Mutating an antibody Fv against a tautomerase family protein

The target was a tautomerase family protein from Actinomycetes: MPTYAIYTHAAALTNDQRDSLARLITARHSKETGAPPSFVQIVFQELSEQGHYIGGQPTDRRSVYIHGHIRDGRGENAKSNVALGIRDDVVETVGVPNDLVWVYISEIPADQMIEFGRPLPLHGQEYQWMDALPAPLRERLETLDAQAAGWLTANT

The starting Fv, with its heavy chain (HC) and light chain (LC) each numbered sequentially, was: VH: EVQLVQSGAEVKKPGESLRISCKGSGYTSILPIIEWVRQMPGKGLEWMGDININDSEKNYSPSFQGHVTISADKSISTAYLQWSSLKASDTAMYYCARMEYFKSKWKGYWGQGTLVTVSS VL: DIVMTQTPLSLPVTPGEPASISCKSSQSLLYPNSDLNALTWYLQKPGQSPQLLIYWASKRASGVPDRFSGSGSGTDFTLKISRVEAEDVGVYYCQNRVTRHYTFGQGTKLEIK

Predicted starting complex, target first:
Amino acid sequence: MPTYAIYTHAAALTNDQRDSLARLITARHSKETGAPPSFVQIVFQELSEQGHYIGGQPTDRRSVYIHGHIRDGRGENAKSNVALGIRDDVVETVGVPNDLVWVYISEIPADQMIEFGRPLPLHGQEYQWMDALPAPLRERLETLDAQAAGWLTANT
Amino acid sequence: EVQLVQSGAEVKKPGESLRISCKGSGYTSILPIIEWVRQMPGKGLEWMGDININDSEKNYSPSFQGHVTISADKSISTAYLQWSSLKASDTAMYYCARMEYFKSKWKGYWGQGTLVTVSS
Amino acid sequence: DIVMTQTPLSLPVTPGEPASISCKSSQSLLYPNSDLNALTWYLQKPGQSPQLLIYWASKRASGVPDRFSGSGSGTDFTLKISRVEAEDVGVYYCQNRVTRHYTFGQGTKLEIK
Repeated sequence: MPTYAIYTHAAALTNDQRDSLARLITARHSKETGAPPSFVQIVFQELSEQGHYIGGQPTDRRSVYIHGHIRDGRGENAKSNVALGIRDDVVETVGVPNDLVWVYISEIPADQMIEFGRPLPLHGQEYQWMDALPAPLRERLETLDAQAAGWLTANT
Repeated sequence: EVQLVQSGAEVKKPGESLRISCKGSGYTSILPIIEWVRQMPGKGLEWMGDININDSEKNYSPSFQGHVTISADKSISTAYLQWSSLKASDTAMYYCARMEYFKSKWKGYWGQGTLVTVSS
Repeated sequence: DIVMTQTPLSLPVTPGEPASISCKSSQSLLYPNSDLNALTWYLQKPGQSPQLLIYWASKRASGVPDRFSGSGSGTDFTLKISRVEAEDVGVYYCQNRVTRHYTFGQGTKLEIK
């Protein structure tokens, strides 16, 4: 049940680029962790003028910063693969050099994360937790997962 | 269709190391959990622990924590159960299992079992 | 750890008659934020791997005949077979699936008299 906040300068991304990046990051997180795609939240935030600095100087207007909050307990290689893969997703989608991309991953205990009004499931209980939801909410999440199947990739 | 195929029976002596395997086919990209279950001769089922094949996140029963190692190789869709030093009390049938959950319909898949015999 | 206690441990039955197996847990199996109890039942036929019969205390797994039914809540659960058939012989296990340690009951061996 991760959240990825994507910070860019104003007008740096088109809506098509946002759609593509949201899908790629969702697929990557699901591939690396096995989490259902319906669990992945993506939030785009445009920075105000002079909203992003490196070394005390304004960044290149094409710069992208991504902060991911994920449930703790994932393997170390999976977290590294997610971070590096998100960098590559941005390079592919936005067309910027990889030295304009920052990706930070923070871990949060599951009981400190509220998703769809509920604490996150324990490790390995993601689908059991979904199956225990009220039917309207469960069906909504199942529909999102079914729609994601085509772009989630058959490579796993 | 999910299928779980386990490695063959083992005959070992106390103090030897062992790694047994559970290879899955038909895995989806969605939550690839494999569970390990022990059944000692003439006894009931004991849950040992589980692992997410994709990210190696694992959980052990307290009774087995520190006594076995659960691991995975994502590239070949395989989970492992490993002992660094076998004891005669490790003589048992070992099953791997996978639970799949869909729209209030669960399906359980089990390997055929691996018999481990530890005797001096 | 949640302790799962089954009774009886041995259950001889005449074919065509009902059977009932009790499973009691040391703690509630109510799944957080729901009305569902995370209790599963399995059958292990002689010489076979276990197979799932019941999940969420009362829901039958695919392919399980409707003569099998599960009931109960909290700490007290029951598996019933309305009319035992020869193919039902084996060992029945309940399992807690509410916590991260999925403990099994001791098993109940169902035999034909």

All structures and mutation effects described here were computed predictions, not measurements.

Trial 1 made HC E57→Y and LC A61→V, and the pair ranked better than the start. The glutamate's salt bridge to target R71 and hydrogen bond to H123 disappeared, but the tyrosine still lay against target G73 and H123, a surface that may suit a flat ring. LC R100 also gained a hydrogen bond to the backbone of target H123, while LC position 61 made no lasting contact before or after. This design became the incumbent, the base for further mutations.

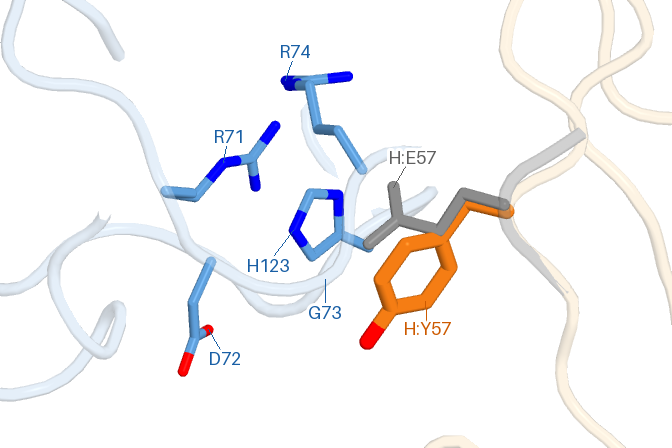
HC E57→Y beside target R71, G73 and H123, with the old side chain gray, the new one orange and target residues blue. Dashes in these pictures mark polar contacts in a single prediction; only those that persist from model to model count as bonds in the text.

Trial 2, HC D55→E with LC R100→F, was disfavored by the calculation. The longer acid kept the salt bridge to target R74. The phenylalanine stayed against target L122 but lacked the arginine's hydrogen bond to the H123 backbone and its contact with Q125. Either mutation could have been responsible, and both were dropped.

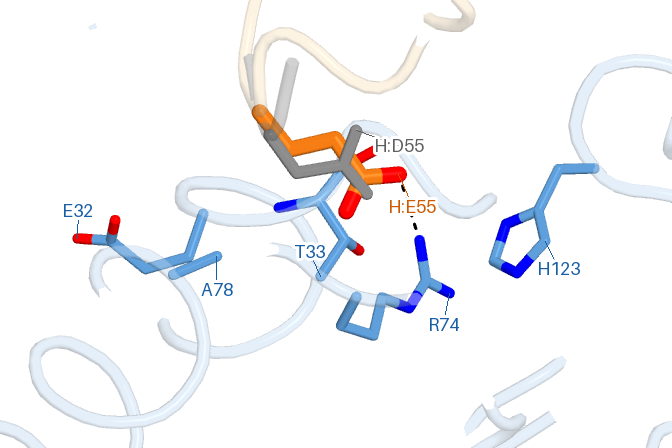
HC D55→E near target T33, R74 and A78.

Trial 3 combined HC Y101→W with LC V98→I and ranked worse. Tryptophan reached target M130 and R138 and hydrogen-bonded to D131, whereas the tyrosine had bonded to E142. Nearby HC S104 switched the opposite way, so the larger ring may have upset a polar network. LC position 98 only grazed target Q125 in either form.

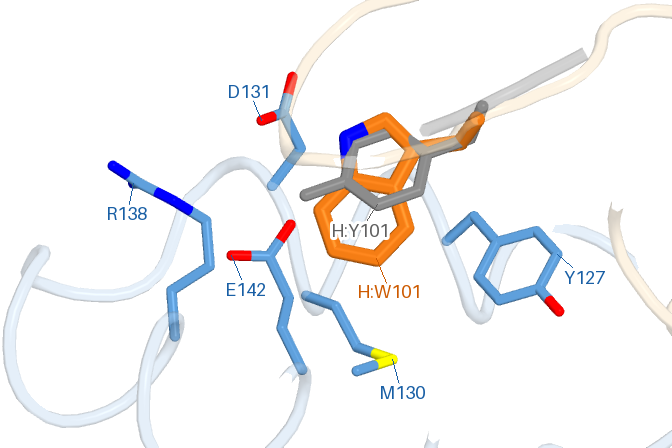
HC Y101→W among target Y127, M130, D131, R138 and E142.

Trial 4 introduced HC I30→L and HC P32→K, and the design was predicted to bind more tightly. The leucine rested on target G34 and P37, leaving A35 and P36, and the lysine found no stable partner. Between them, HC L31 gained a backbone-to-backbone hydrogen bond with target G34. Removing a rigid proline may have let the loop settle, though neither mutation was tested alone. Both entered the incumbent.

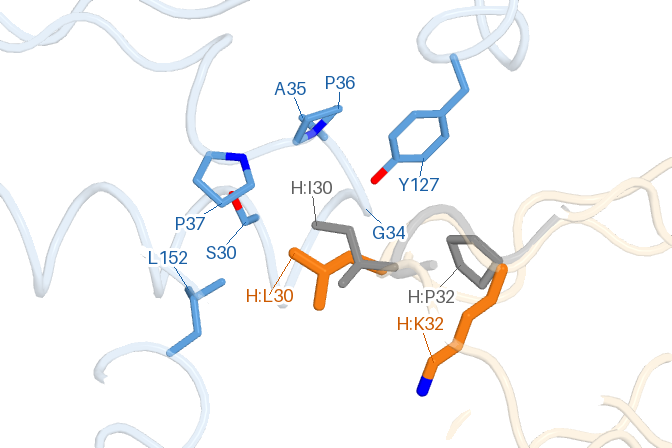
HC I30→L and HC P32→K near target G34, A35, P36 and P37.

Trial 5, HC D55→G with LC S34→H, ranked far worse. The histidine made new contacts with target R118 and the A132 backbone. Glycine, however, erased the salt bridge to target R74, and neighboring HC N54 lost its packing against target T33 and G34. Those losses apparently outweighed the gains.

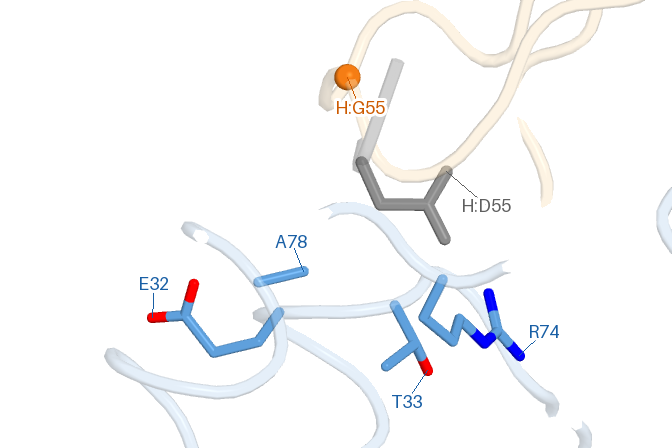
HC D55→G beside target E32, T33, R74 and A78.

Trial 6 paired HC I33→P with LC S34→R and was strongly disfavored. The arginine leaned on target A132, but the proline gave up the isoleucine's contact with target G124. Proline also restricts the backbone and lacks an amide hydrogen, which could have added to the cost.

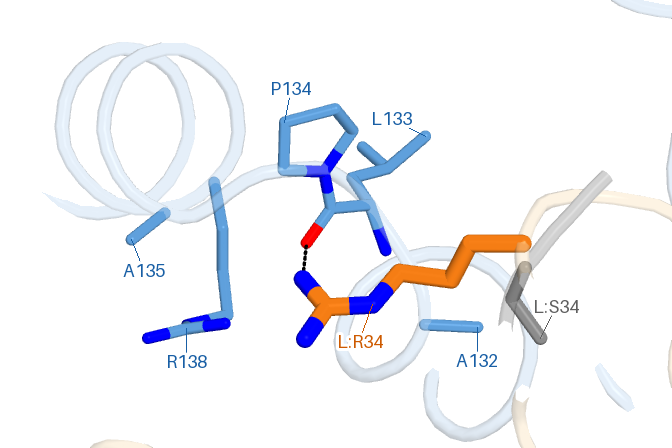
LC S34→R near target A132, P134 and R138.

Trial 7 made HC L30→I and LC A38→I, and the result was predicted to bind much more weakly. HC I30 touched target S30, K31, G34 and L152, while hydrogen bonds from HC L31 to target G34 and from HC S104 to target D131 vanished. LC position 38 merely brushed target Q128 before and after, so the contacts left the size of the drop unexplained.

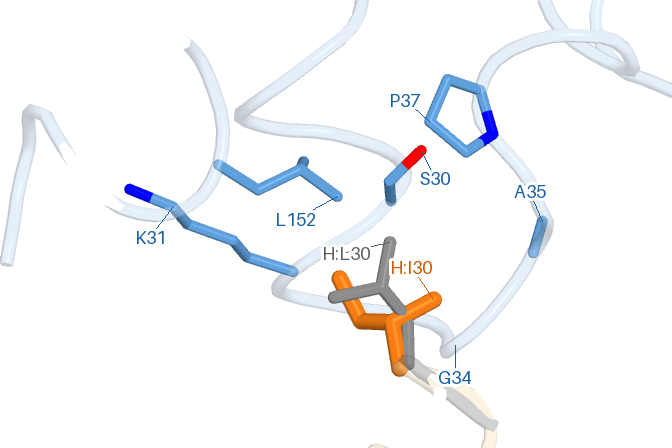
HC L30→I among target S30, K31, G34 and L152.

Trial 8, LC W56→E with LC Y102→R, ranked far worse. In the incumbent, the tryptophan had covered target Q128 and A132 and hydrogen-bonded to D131, and the tyrosine had bonded to target Q125. With charges in place of both rings, the Fv could not be placed reliably on the target, leaving no new contacts to interpret.

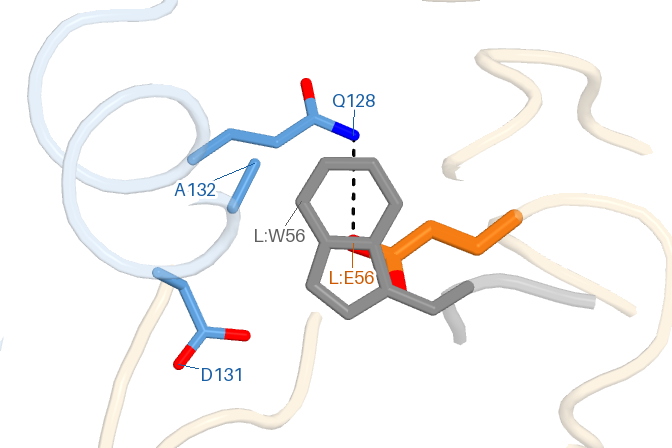
LC W56→E with target Q128, D131 and A132.

Trial 9 tried HC N52→Q and LC Y102→F, which the calculation disfavored. The longer glutamine lay against target H123 instead of bonding to the T33 backbone. Phenylalanine, having no hydroxyl, lost the bond to target Q125. Each seemingly conservative mutation thus removed a hydrogen bond.

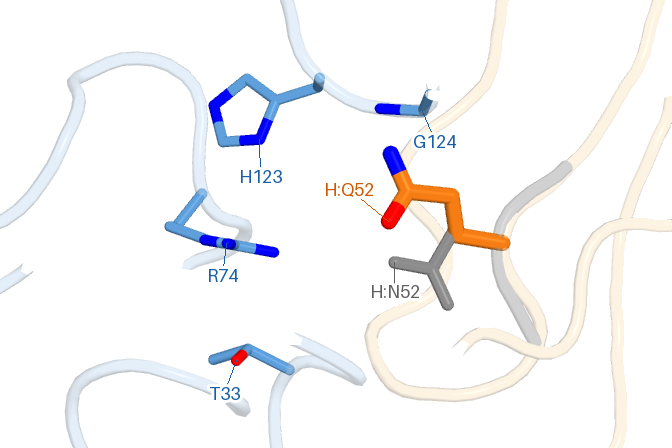
HC N52→Q near target T33, R74 and H123.

Trial 10, HC L30→Y with LC R100→G, ranked about the same, and the incumbent stayed. The tyrosine met target P36, P37 and L152, and its backbone bonded to target Y127. Glycine surrendered most of the arginine's hold on target L122, H123 and Q125. A gain may have offset a loss, or neither mattered much.

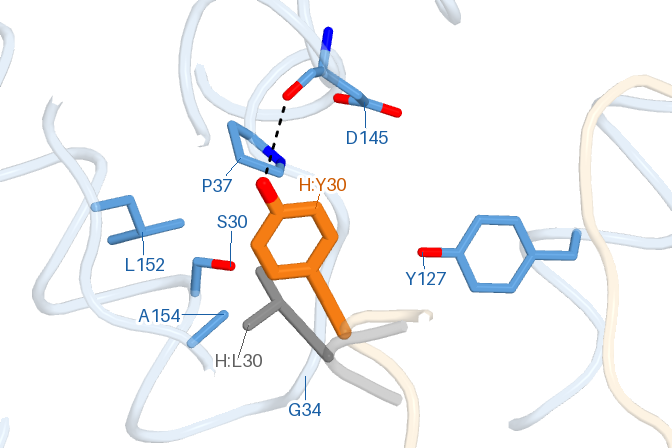
HC L30→Y beside target P37, Y127 and L152.

Trial 11 introduced HC Y101→R and HC W106→H, and weaker binding was predicted. The arginine formed salt bridges with target D131 and E142 but sat close to the positive R138. The histidine kept a hydrogen bond to target D131 while losing the tryptophan's packing on Y127 and Q128. Charge repulsion and lost aromatic surface were both plausible costs.

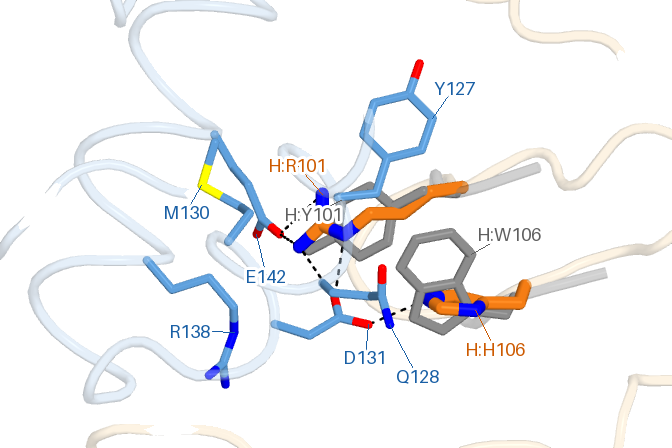
HC Y101→R and HC W106→H among target Y127, Q128, D131, R138 and E142.

Trial 12 combined HC L30→I with HC K103→Y and was favored by the calculation, becoming the incumbent. The tyrosine settled against target E142, which the lysine had hardly reached. As in trial 7, the isoleucine contacted target S30, K31, G34 and L152, and HC L31 lost its backbone bond to target G34. That bond was evidently dispensable, and the contrast suggested that LC A38→I had been the earlier liability, that HC Y103 helped here, or both.

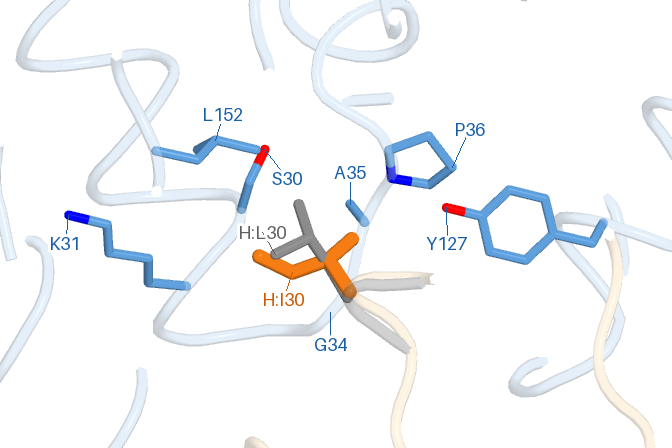
HC L30→I near target S30, K31, G34, Y127 and L152.

Trial 13, HC D55→N with LC R97→N, was heavily disfavored. Asparagine kept the aspartate's shape but not its charge, and the salt bridge to target R74 was lost. The backbone bond from LC position 97 to target Q128 went too, and the Fv shifted on the target, making the two effects hard to separate.

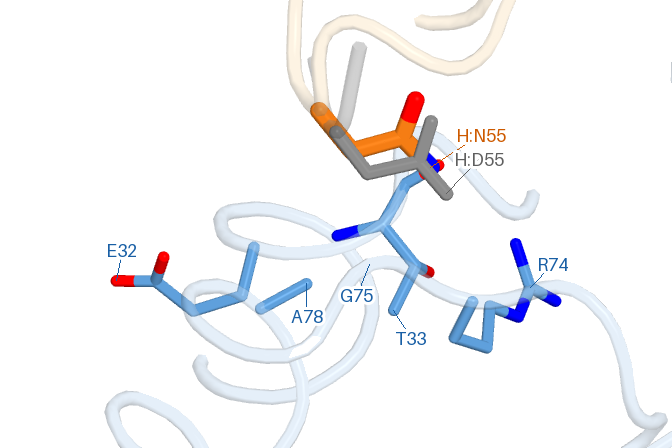
HC D55→N beside target E32, T33, R74 and A78.

Trial 14 made HC Y103→L and LC Y102→F and ranked worse. Leucine maintained contact with target E142, while phenylalanine again lost the hydrogen bond to target Q125. Together with trial 9, this pointed to the LC Y102 hydroxyl as useful, although its removal was never tested alone.

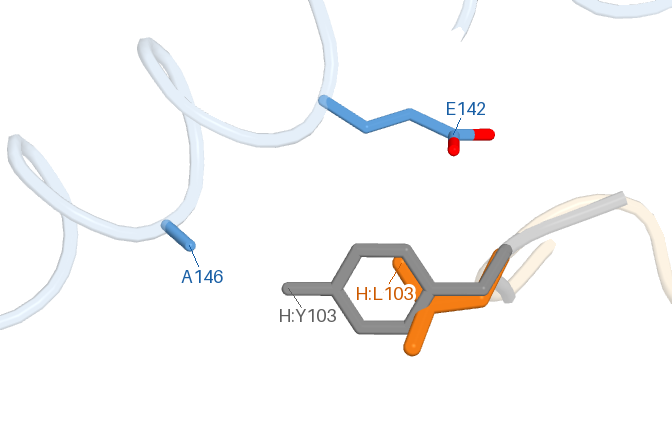
HC Y103→L near target E142 and A146.

Trial 15, HC N54→H with HC W106→R, was predicted to bind far more weakly. Histidine preserved the asparagine's contacts with target K31, T33 and G34. Arginine formed a salt bridge with target D131 but no longer covered Y127 and Q128, and HC Y101 and HC S104 lost their hydrogen bonds to target E142 and D131. The missing tryptophan seemed the likelier cause.

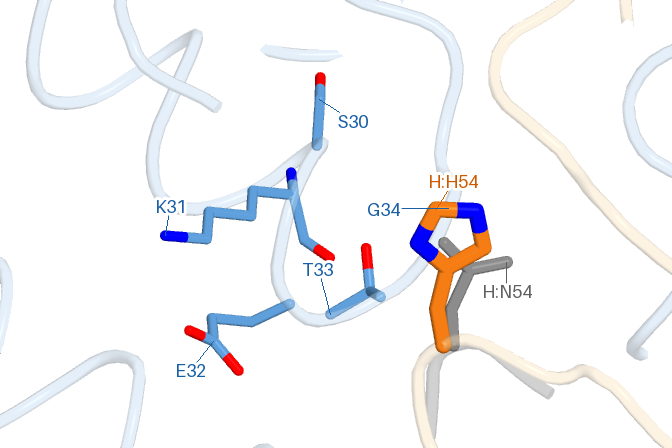
HC N54→H beside target K31, T33 and G34.

Trial 16 paired HC D55→L with HC W106→Y and ranked far worse. Leucine could not supply the charge that had paired with target R74, and tyrosine offered a smaller ring where tryptophan had met target Y127, Q128 and D131. No trustworthy arrangement of the complex emerged, so the cause remained uncertain.

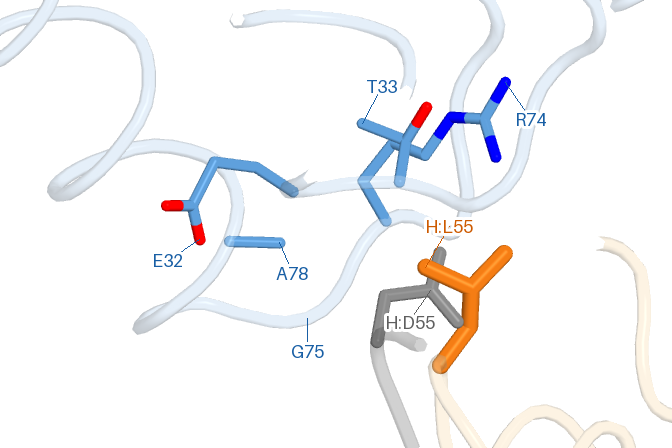
HC D55→L with target T33, R74 and A78.

The best design was the incumbent from trial 12, which ranked far better than the start and had a confidently predicted interface. It carried HC P32→K, HC E57→Y, HC K103→Y and LC A61→V, with HC position 30 back at isoleucine: VH: EVQLVQSGAEVKKPGESLRISCKGSGYTSILKIIEWVRQMPGKGLEWMGDININDSYKNYSPSFQGHVTISADKSISTAYLQWSSLKASDTAMYYCARMEYFYSKWKGYWGQGTLVTVSS VL: DIVMTQTPLSLPVTPGEPASISCKSSQSLLYPNSDLNALTWYLQKPGQSPQLLIYWASKRVSGVPDRFSGSGSGTDFTLKISRVEAEDVGVYYCQNRVTRHYTFGQGTKLEIK

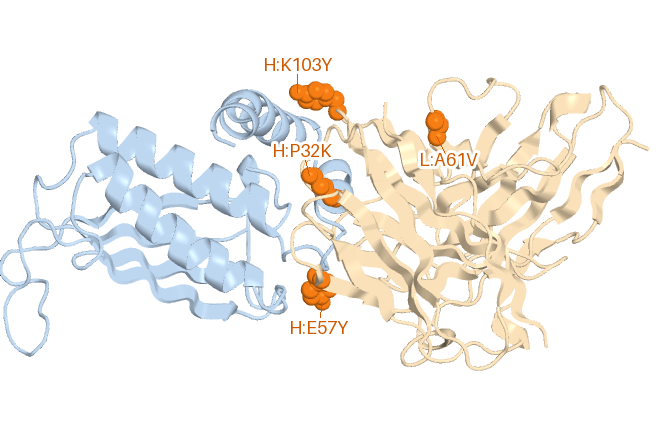
The final complex, with the target pale blue, the binder pale orange and side chains that differ from the start as orange spheres.

Mutations always came in pairs, so lessons about single positions are inferences. The predictions favored aromatic side chains that both pack and hydrogen-bond around target Q125 to A132 and E142: HC Y101, HC W106, LC Y31 and LC W56, supported by the LC Y102 hydroxyl. They also favored an aspartate at HC 55 facing target R74, short amides at HC 52 and 54 bonding to the target backbone, and hydrophobic residues at HC 30, 31 and 33 against target G34 and G124. Tyrosines at HC 57 and 103 accompanied improvements. The calculation disfavored designs that replaced HC D55, put proline at HC 33, removed the LC Y102 hydroxyl or traded the central aromatics for charged residues, even when new salt bridges formed.